Side-chain substitutions in a nanobody designed against an MgtE N-terminal domain-containing protein

The target is a magnesium transporter MgtE N-terminal domain-containing protein from Vibrio parahaemolyticus.

Target sequence: MMIDSSQLQINRKVPHLLAEIIKAIESTEDLSFLKDYQEAQIANILESVNIAYRKRVIEAVPPEKYWTVLNLLRYDTAKHIHQSLNKELQHERLAYITDSELIIFADFLPTEFVDEYLIDQSEESVAHIQQALSYEITKWGDMPSRIF

Starting nanobody, numbered sequentially rather than by an antibody scheme: QVQLVESGGGSVQAGGSLRLSCAASGNIKAIALYGWFRQAPGKEREGVAALLRVDGNTYYADSVKGRFTVSLDNAKNTVYLQMNSLKPEDTALYYCAALRIRRLLRGAGAEDFDYWGQGTQVTVSA

All structures and substitution effects described here are computed predictions, not measurements.

1. The binder's Asn27, in CDR1, hydrogen-bonds to the backbone of target Asp115 and rests against Ile119. The substitution Asn27 to Gln appears neutral for predicted binding. Glutamine keeps the Ile119 contact but loses the hydrogen bond, suggesting that this bond is dispensable. The parent sequence, meaning the best design so far, is unchanged.

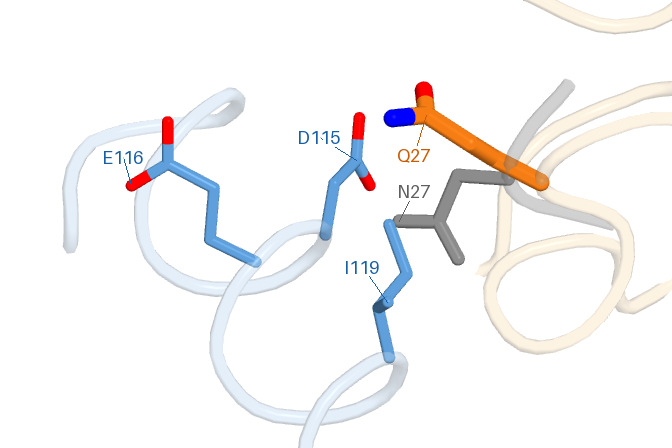
Asn27 to Gln beside target Asp115, Glu116 and Ile119, with the old side chain gray, the new one orange and target residues blue. Throughout, dashed lines are the polar contacts of just the one model drawn; the text goes by what most predictions agree on, which may be fewer bonds.

2. Asn27 to Thr replaces the same neighbor of target Asp115 and Ile119. The variant is predicted to be a better binder than the parent sequence and is carried forward. Threonine lies against both residues, and the backbone of binder Gln1 gains a hydrogen bond to Asp115. A short, branched side chain may fit this surface better than either amide.

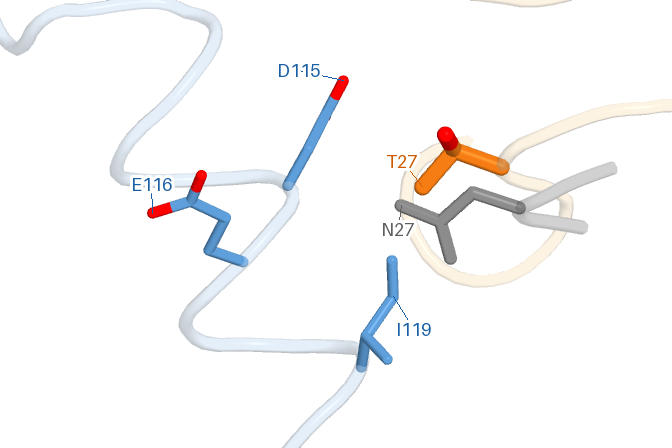
Asn27 to Thr beside target Asp115, Glu116 and Ile119.

3. Lys29 to Asp is paired with Ala108 to Leu in CDR3. The lysine contacts target Leu118 and Val126, with a backbone hydrogen bond to Gln130, while the alanine touches Met143. With both in place, modelled binding is far weaker. No reliable pose emerges. Repulsion between aspartate and nearby target Glu123 is plausible, but neither substitution is isolated.

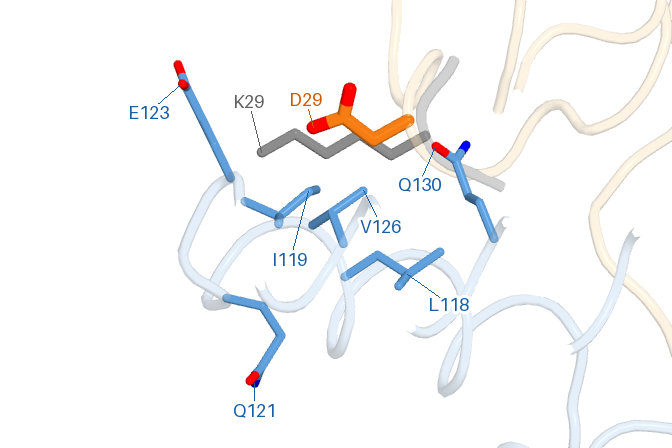
Lys29 to Asp near target Leu118, Glu123, Val126 and Gln130.

4. Arg102 to Tyr alters a CDR3 residue that only grazes target Ile103, Ala106, Asp107 and Leu133. The prediction is that this variant binds much worse. The binder cannot be placed with confidence, perhaps because the site cannot accommodate a rigid ring.

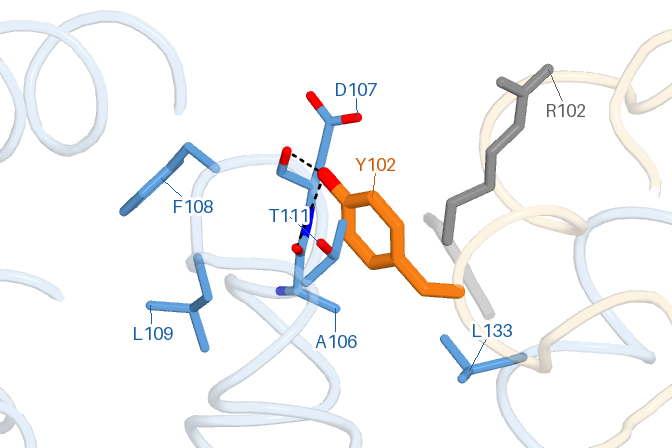
Arg102 to Tyr near target Ala106, Asp107 and Leu133.

5. This trial combines Lys29 to Asp, at the contact with target Leu118, Val126 and Gln130, and Arg106 to Ile, which replaces a residue brushing target Trp140. The pair appears to compromise predicted binding severely, leaving the pose uncertain. Asp29, shared with trial 3, is a likely contributor, although its partner could matter in each case.

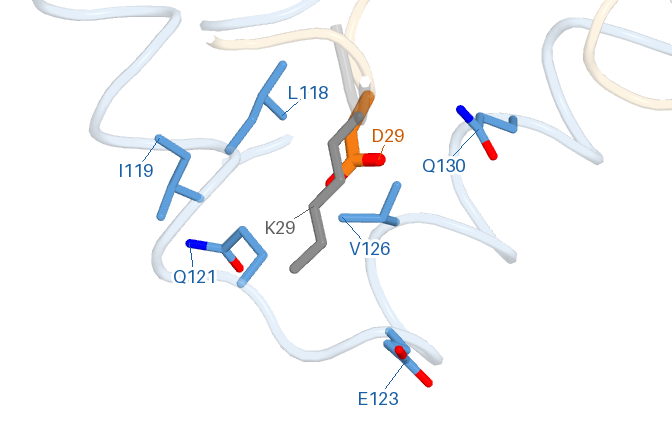
Lys29 to Asp among target Leu118, Ile119, Glu123 and Val126.

6. Ala30 to Phe enlarges a CDR1 residue in faint contact with target Asp115, Leu118 and Gln130. The variant is modelled as a far poorer binder than the parent sequence. There is no dependable pose to inspect, but the ring may crowd the target helix.

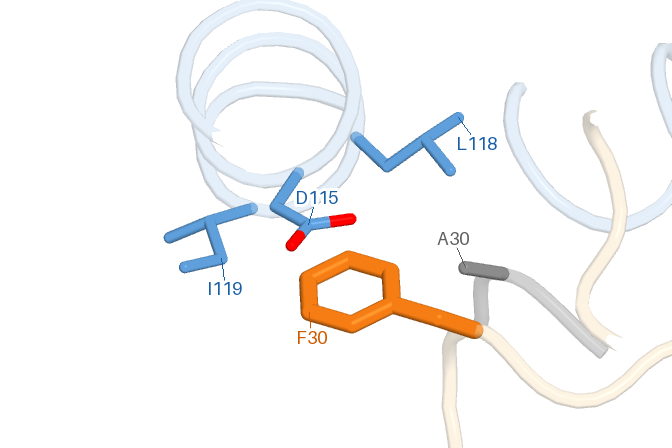
Ala30 to Phe beside target Asp115, Leu118 and Ile119.

7. Ile101 to Leu moves the branch point of a CDR3 side chain lying against target Gln130 and Leu133. With leucine here, the binder is expected to hold the target more loosely. Its placement is uncertain, but since both residues are hydrophobic, shape probably matters.

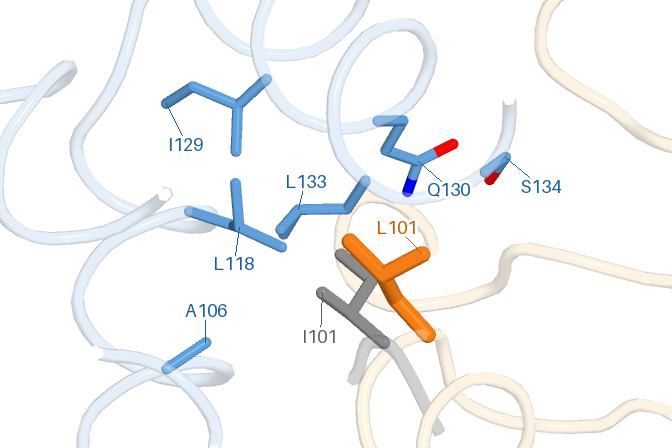
Ile101 to Leu near target Leu118, Gln130 and Leu133.

8. Arg102 to Met again replaces the arginine that skims target Ile103, Ala106, Asp107 and Leu133. The computed result is much stronger binding, and Met102 enters the parent sequence. The pose shifts: methionine settles against target Ala106, Thr111 and Val114, while binder Lys29, Ala30 and Leu104 gain contacts with target Ile119, Asp115 and Met143, respectively. A flexible, uncharged chain probably suits this largely nonpolar patch better than charged arginine or bulky tyrosine.

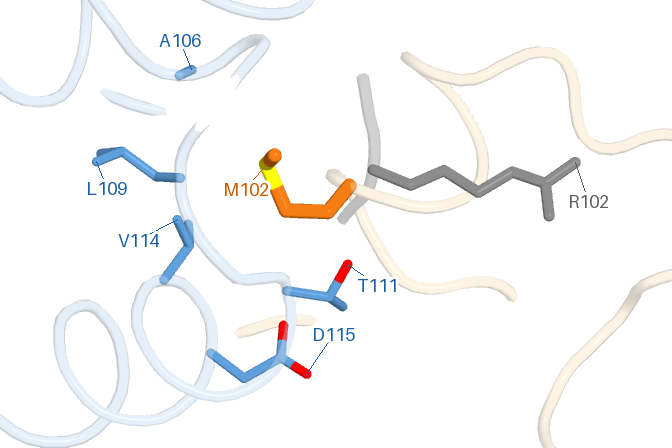
Arg102 to Met near target Ala106, Thr111 and Val114, with the old binder superposed on the new pose.

9. Ala32 to Gly accompanies Val54 to Ala in CDR2. Ala32 barely reaches target Gln130, whereas Val54 contacts Gln130 and Gln131. Together they appear to boost predicted binding, and both are retained. Gly32 still grazes Gln130, Ala54 keeps only its Gln130 contact, and binder Ile101 now reaches target Ile137. Smaller residues may let this helix seat better, though neither can be credited alone.

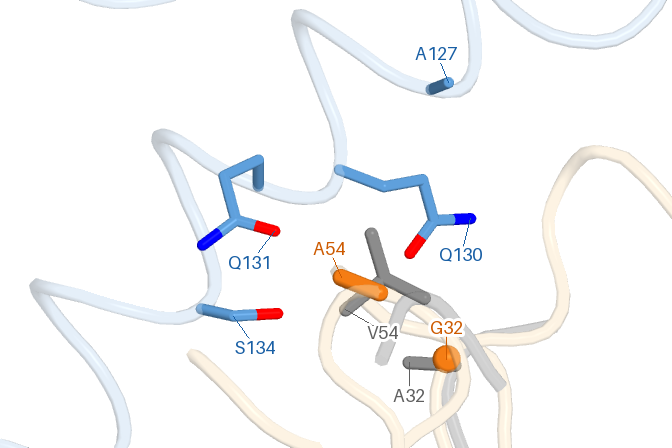
Val54 to Ala and Ala32 to Gly beside target Gln130, Gln131 and Ser134.

10. Ala108 to Trp changes a residue whose backbone hydrogen-bonds to target Arg146. The variant is predicted to be a worse binder than the parent sequence. Tryptophan touches target Met143, Arg146 and Ile147, but the hydrogen bond disappears, as do the contacts of binder Ile101 with Ile137 and binder Leu104 with Met143. Its bulk seems to disturb the loop.

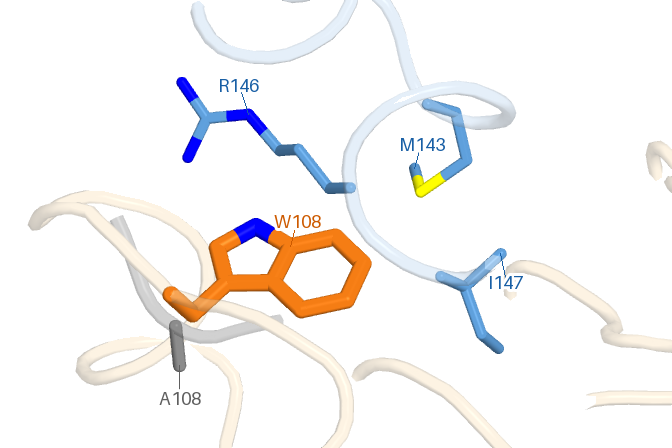
Ala108 to Trp beside target Met143, Arg146 and Ile147.

11. Asp55 to Tyr is combined with Leu105 to Trp. The aspartate has no consistent target contact, and the leucine sits against target Ala106 and Ile137. Once both are introduced, computed binding is far looser. Tyr55 meets target Gln131 and Trp105 touches Asp107 instead, while binder Ile101 loses Ile137 and binder Ala108 loses its bond to Arg146. Tryptophan may unseat CDR3, but the two effects cannot be separated.

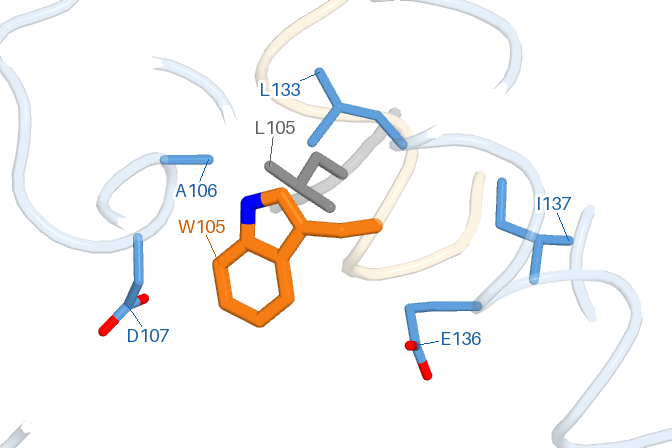
Leu105 to Trp near target Ala106, Asp107 and Ile137.

12. Ile101 to Lys puts a charge where isoleucine contacts target Gln130, Leu133 and Ile137. The prediction is much weaker binding, with no trustworthy pose. Burying a charge beside two hydrophobic residues is probably costly.

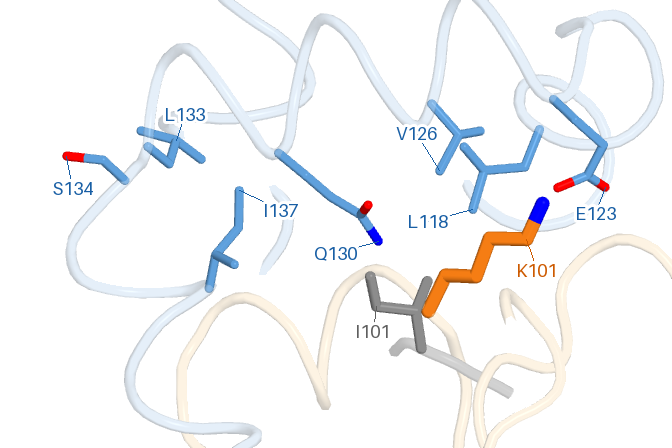
Ile101 to Lys near target Gln130, Leu133 and Ile137.

13. Leu104 to Thr shortens a residue that touches target Ile137 and Met143 and bonds through its backbone to Arg146. The substitution appears to weaken predicted binding. Threonine keeps Ile137 and the hydrogen bond but loses Met143, suggesting that leucine's longer hydrophobic reach is useful.

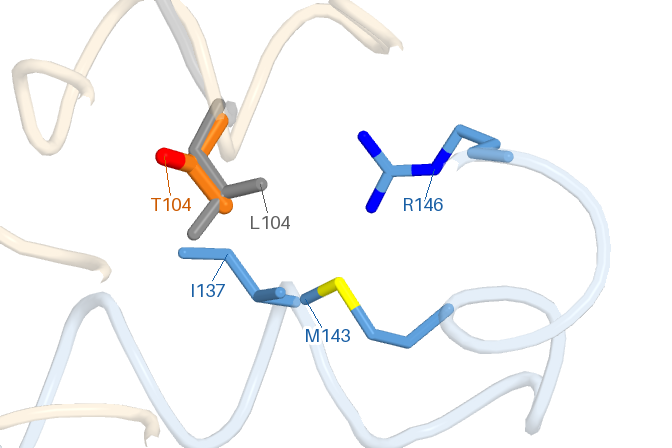
Leu104 to Thr beside target Ile137, Met143 and Arg146.

14. Tyr59 to Phe removes the hydroxyl from a CDR2 ring lying against target Met143, Pro144 and Phe148. The variant is modelled as about as good a binder as the parent sequence, which keeps tyrosine. These contacts all persist, so the ring probably matters more than the hydroxyl.

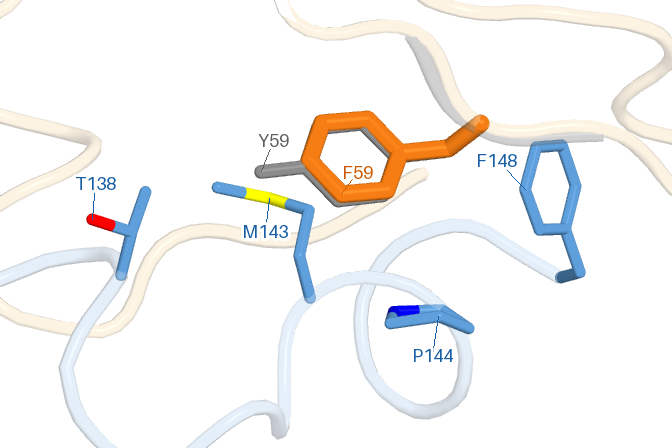
Tyr59 to Phe beside target Met143, Pro144 and Phe148.

15. Arg106 to Phe replaces a binder residue that now hydrogen-bonds to target Thr111 and to the backbone of target Ala106, Asp107 and Leu109. With phenylalanine in place, the binder is expected to bind more loosely. The ring merely rests on Asp107, and its inability to donate hydrogen bonds is the likely cause.

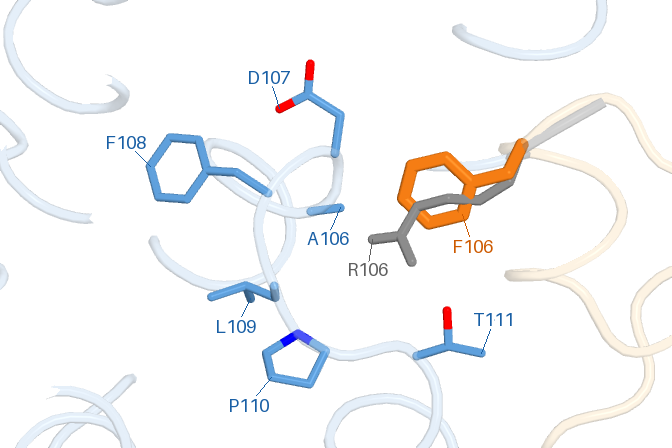
Arg106 to Phe near target Ala106, Asp107, Leu109 and Thr111.

16. Ala50 to Met extends a CDR2 residue that lightly touches target Ile147 and Phe148. Computed binding is about the same, and alanine stays. Methionine contacts both residues more fully, but binder Leu33 and Phe113 lose Ile147, so gains and losses may cancel.

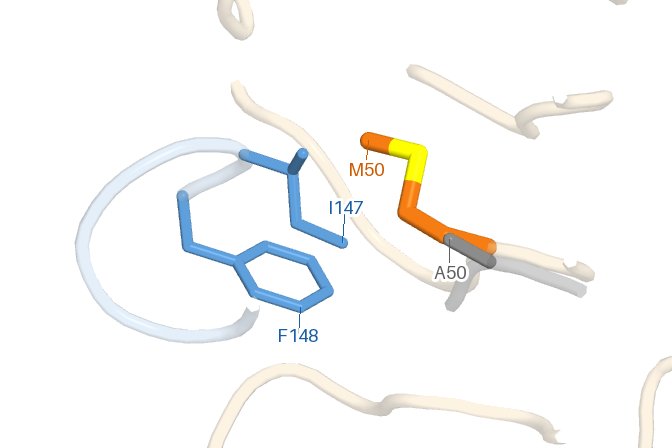
Ala50 to Met beside target Ile147 and Phe148.

17. Arg100 to Ser is paired with Arg106 to Pro. Arg100 forms a salt bridge with target Asp115, and Arg106 bonds to the target segment from Ala106 to Thr111. The pair appears to reduce predicted binding greatly. Serine hydrogen-bonds to Asp115, proline touches only target Glu136, and binder Ala108 and Ala110 lose their backbone bonds to Arg146. Both the missing arginine interactions and a proline-constrained loop could contribute.

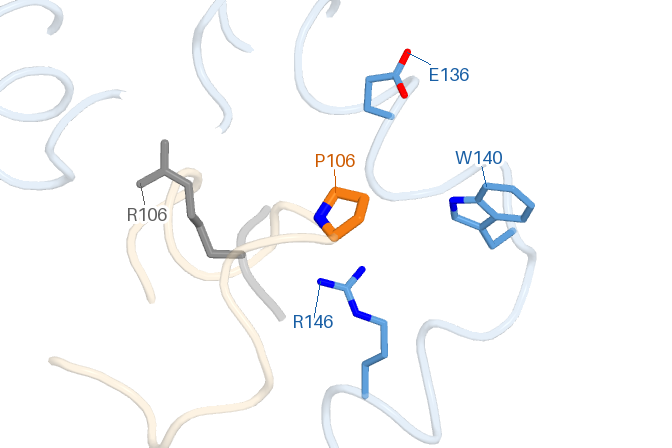
Arg106 to Pro near target Glu136, Trp140 and Arg146, with the old binder superposed on the new pose.

18. Ile101 to Leu and Arg106 to Pro alter, respectively, the contact with target Gln130, Leu133 and Ile137 and the hydrogen bonds around target Asp107. The variant is predicted to be a far worse binder than the parent sequence. Leucine misses Ile137, which proline touches without replacing the hydrogen bonds. Trials 7 and 15 suggest that both positions contribute.

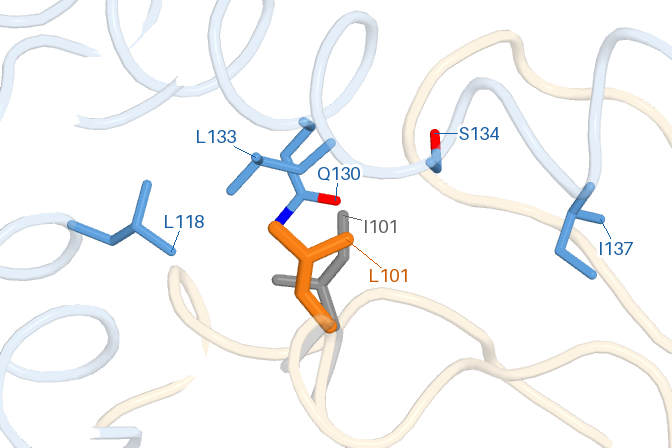
Ile101 to Leu near target Gln130, Leu133 and Ile137.

The best design overall carries Asn27 to Thr, Ala32 to Gly, Val54 to Ala and Arg102 to Met. It is predicted to bind far better than the starting nanobody, with a confidently modelled interface.

Final sequence: QVQLVESGGGSVQAGGSLRLSCAASGTIKAIGLYGWFRQAPGKEREGVAALLRADGNTYYADSVKGRFTVSLDNAKNTVYLQMNSLKPEDTALYYCAALRIMRLLRGAGAEDFDYWGQGTQVTVSA

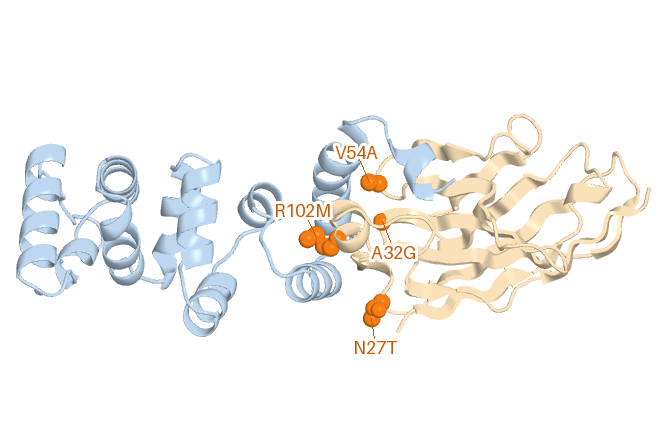
The final complex, with the target pale blue, the binder pale orange and side chains that differ from the start as orange spheres.

The predictions favor a binder whose CDR3 presents aliphatic side chains of the appropriate shape: flexible Met102 against target Ala106, Thr111 and Val114, Ile101 against Leu133 and Ile137, and Leu104 across Ile137 and Met143. Beside these, they favor Arg106 as a hydrogen-bond donor to the target backbone, and a loop conformation that preserves backbone bonds to target Arg146. Binder Lys29, Arg100 and Leu105 also seem worth keeping, although each is changed only in a pair. Elsewhere they favor threonine at binder position 27 and the small pair Gly32 and Ala54, and accept either tyrosine or phenylalanine at 59. They disfavor large aromatic residues at 30, 102, 106 and 108, lysine or leucine at 101, threonine at 104, and the tested combinations containing Asp29, Trp105 or Pro106.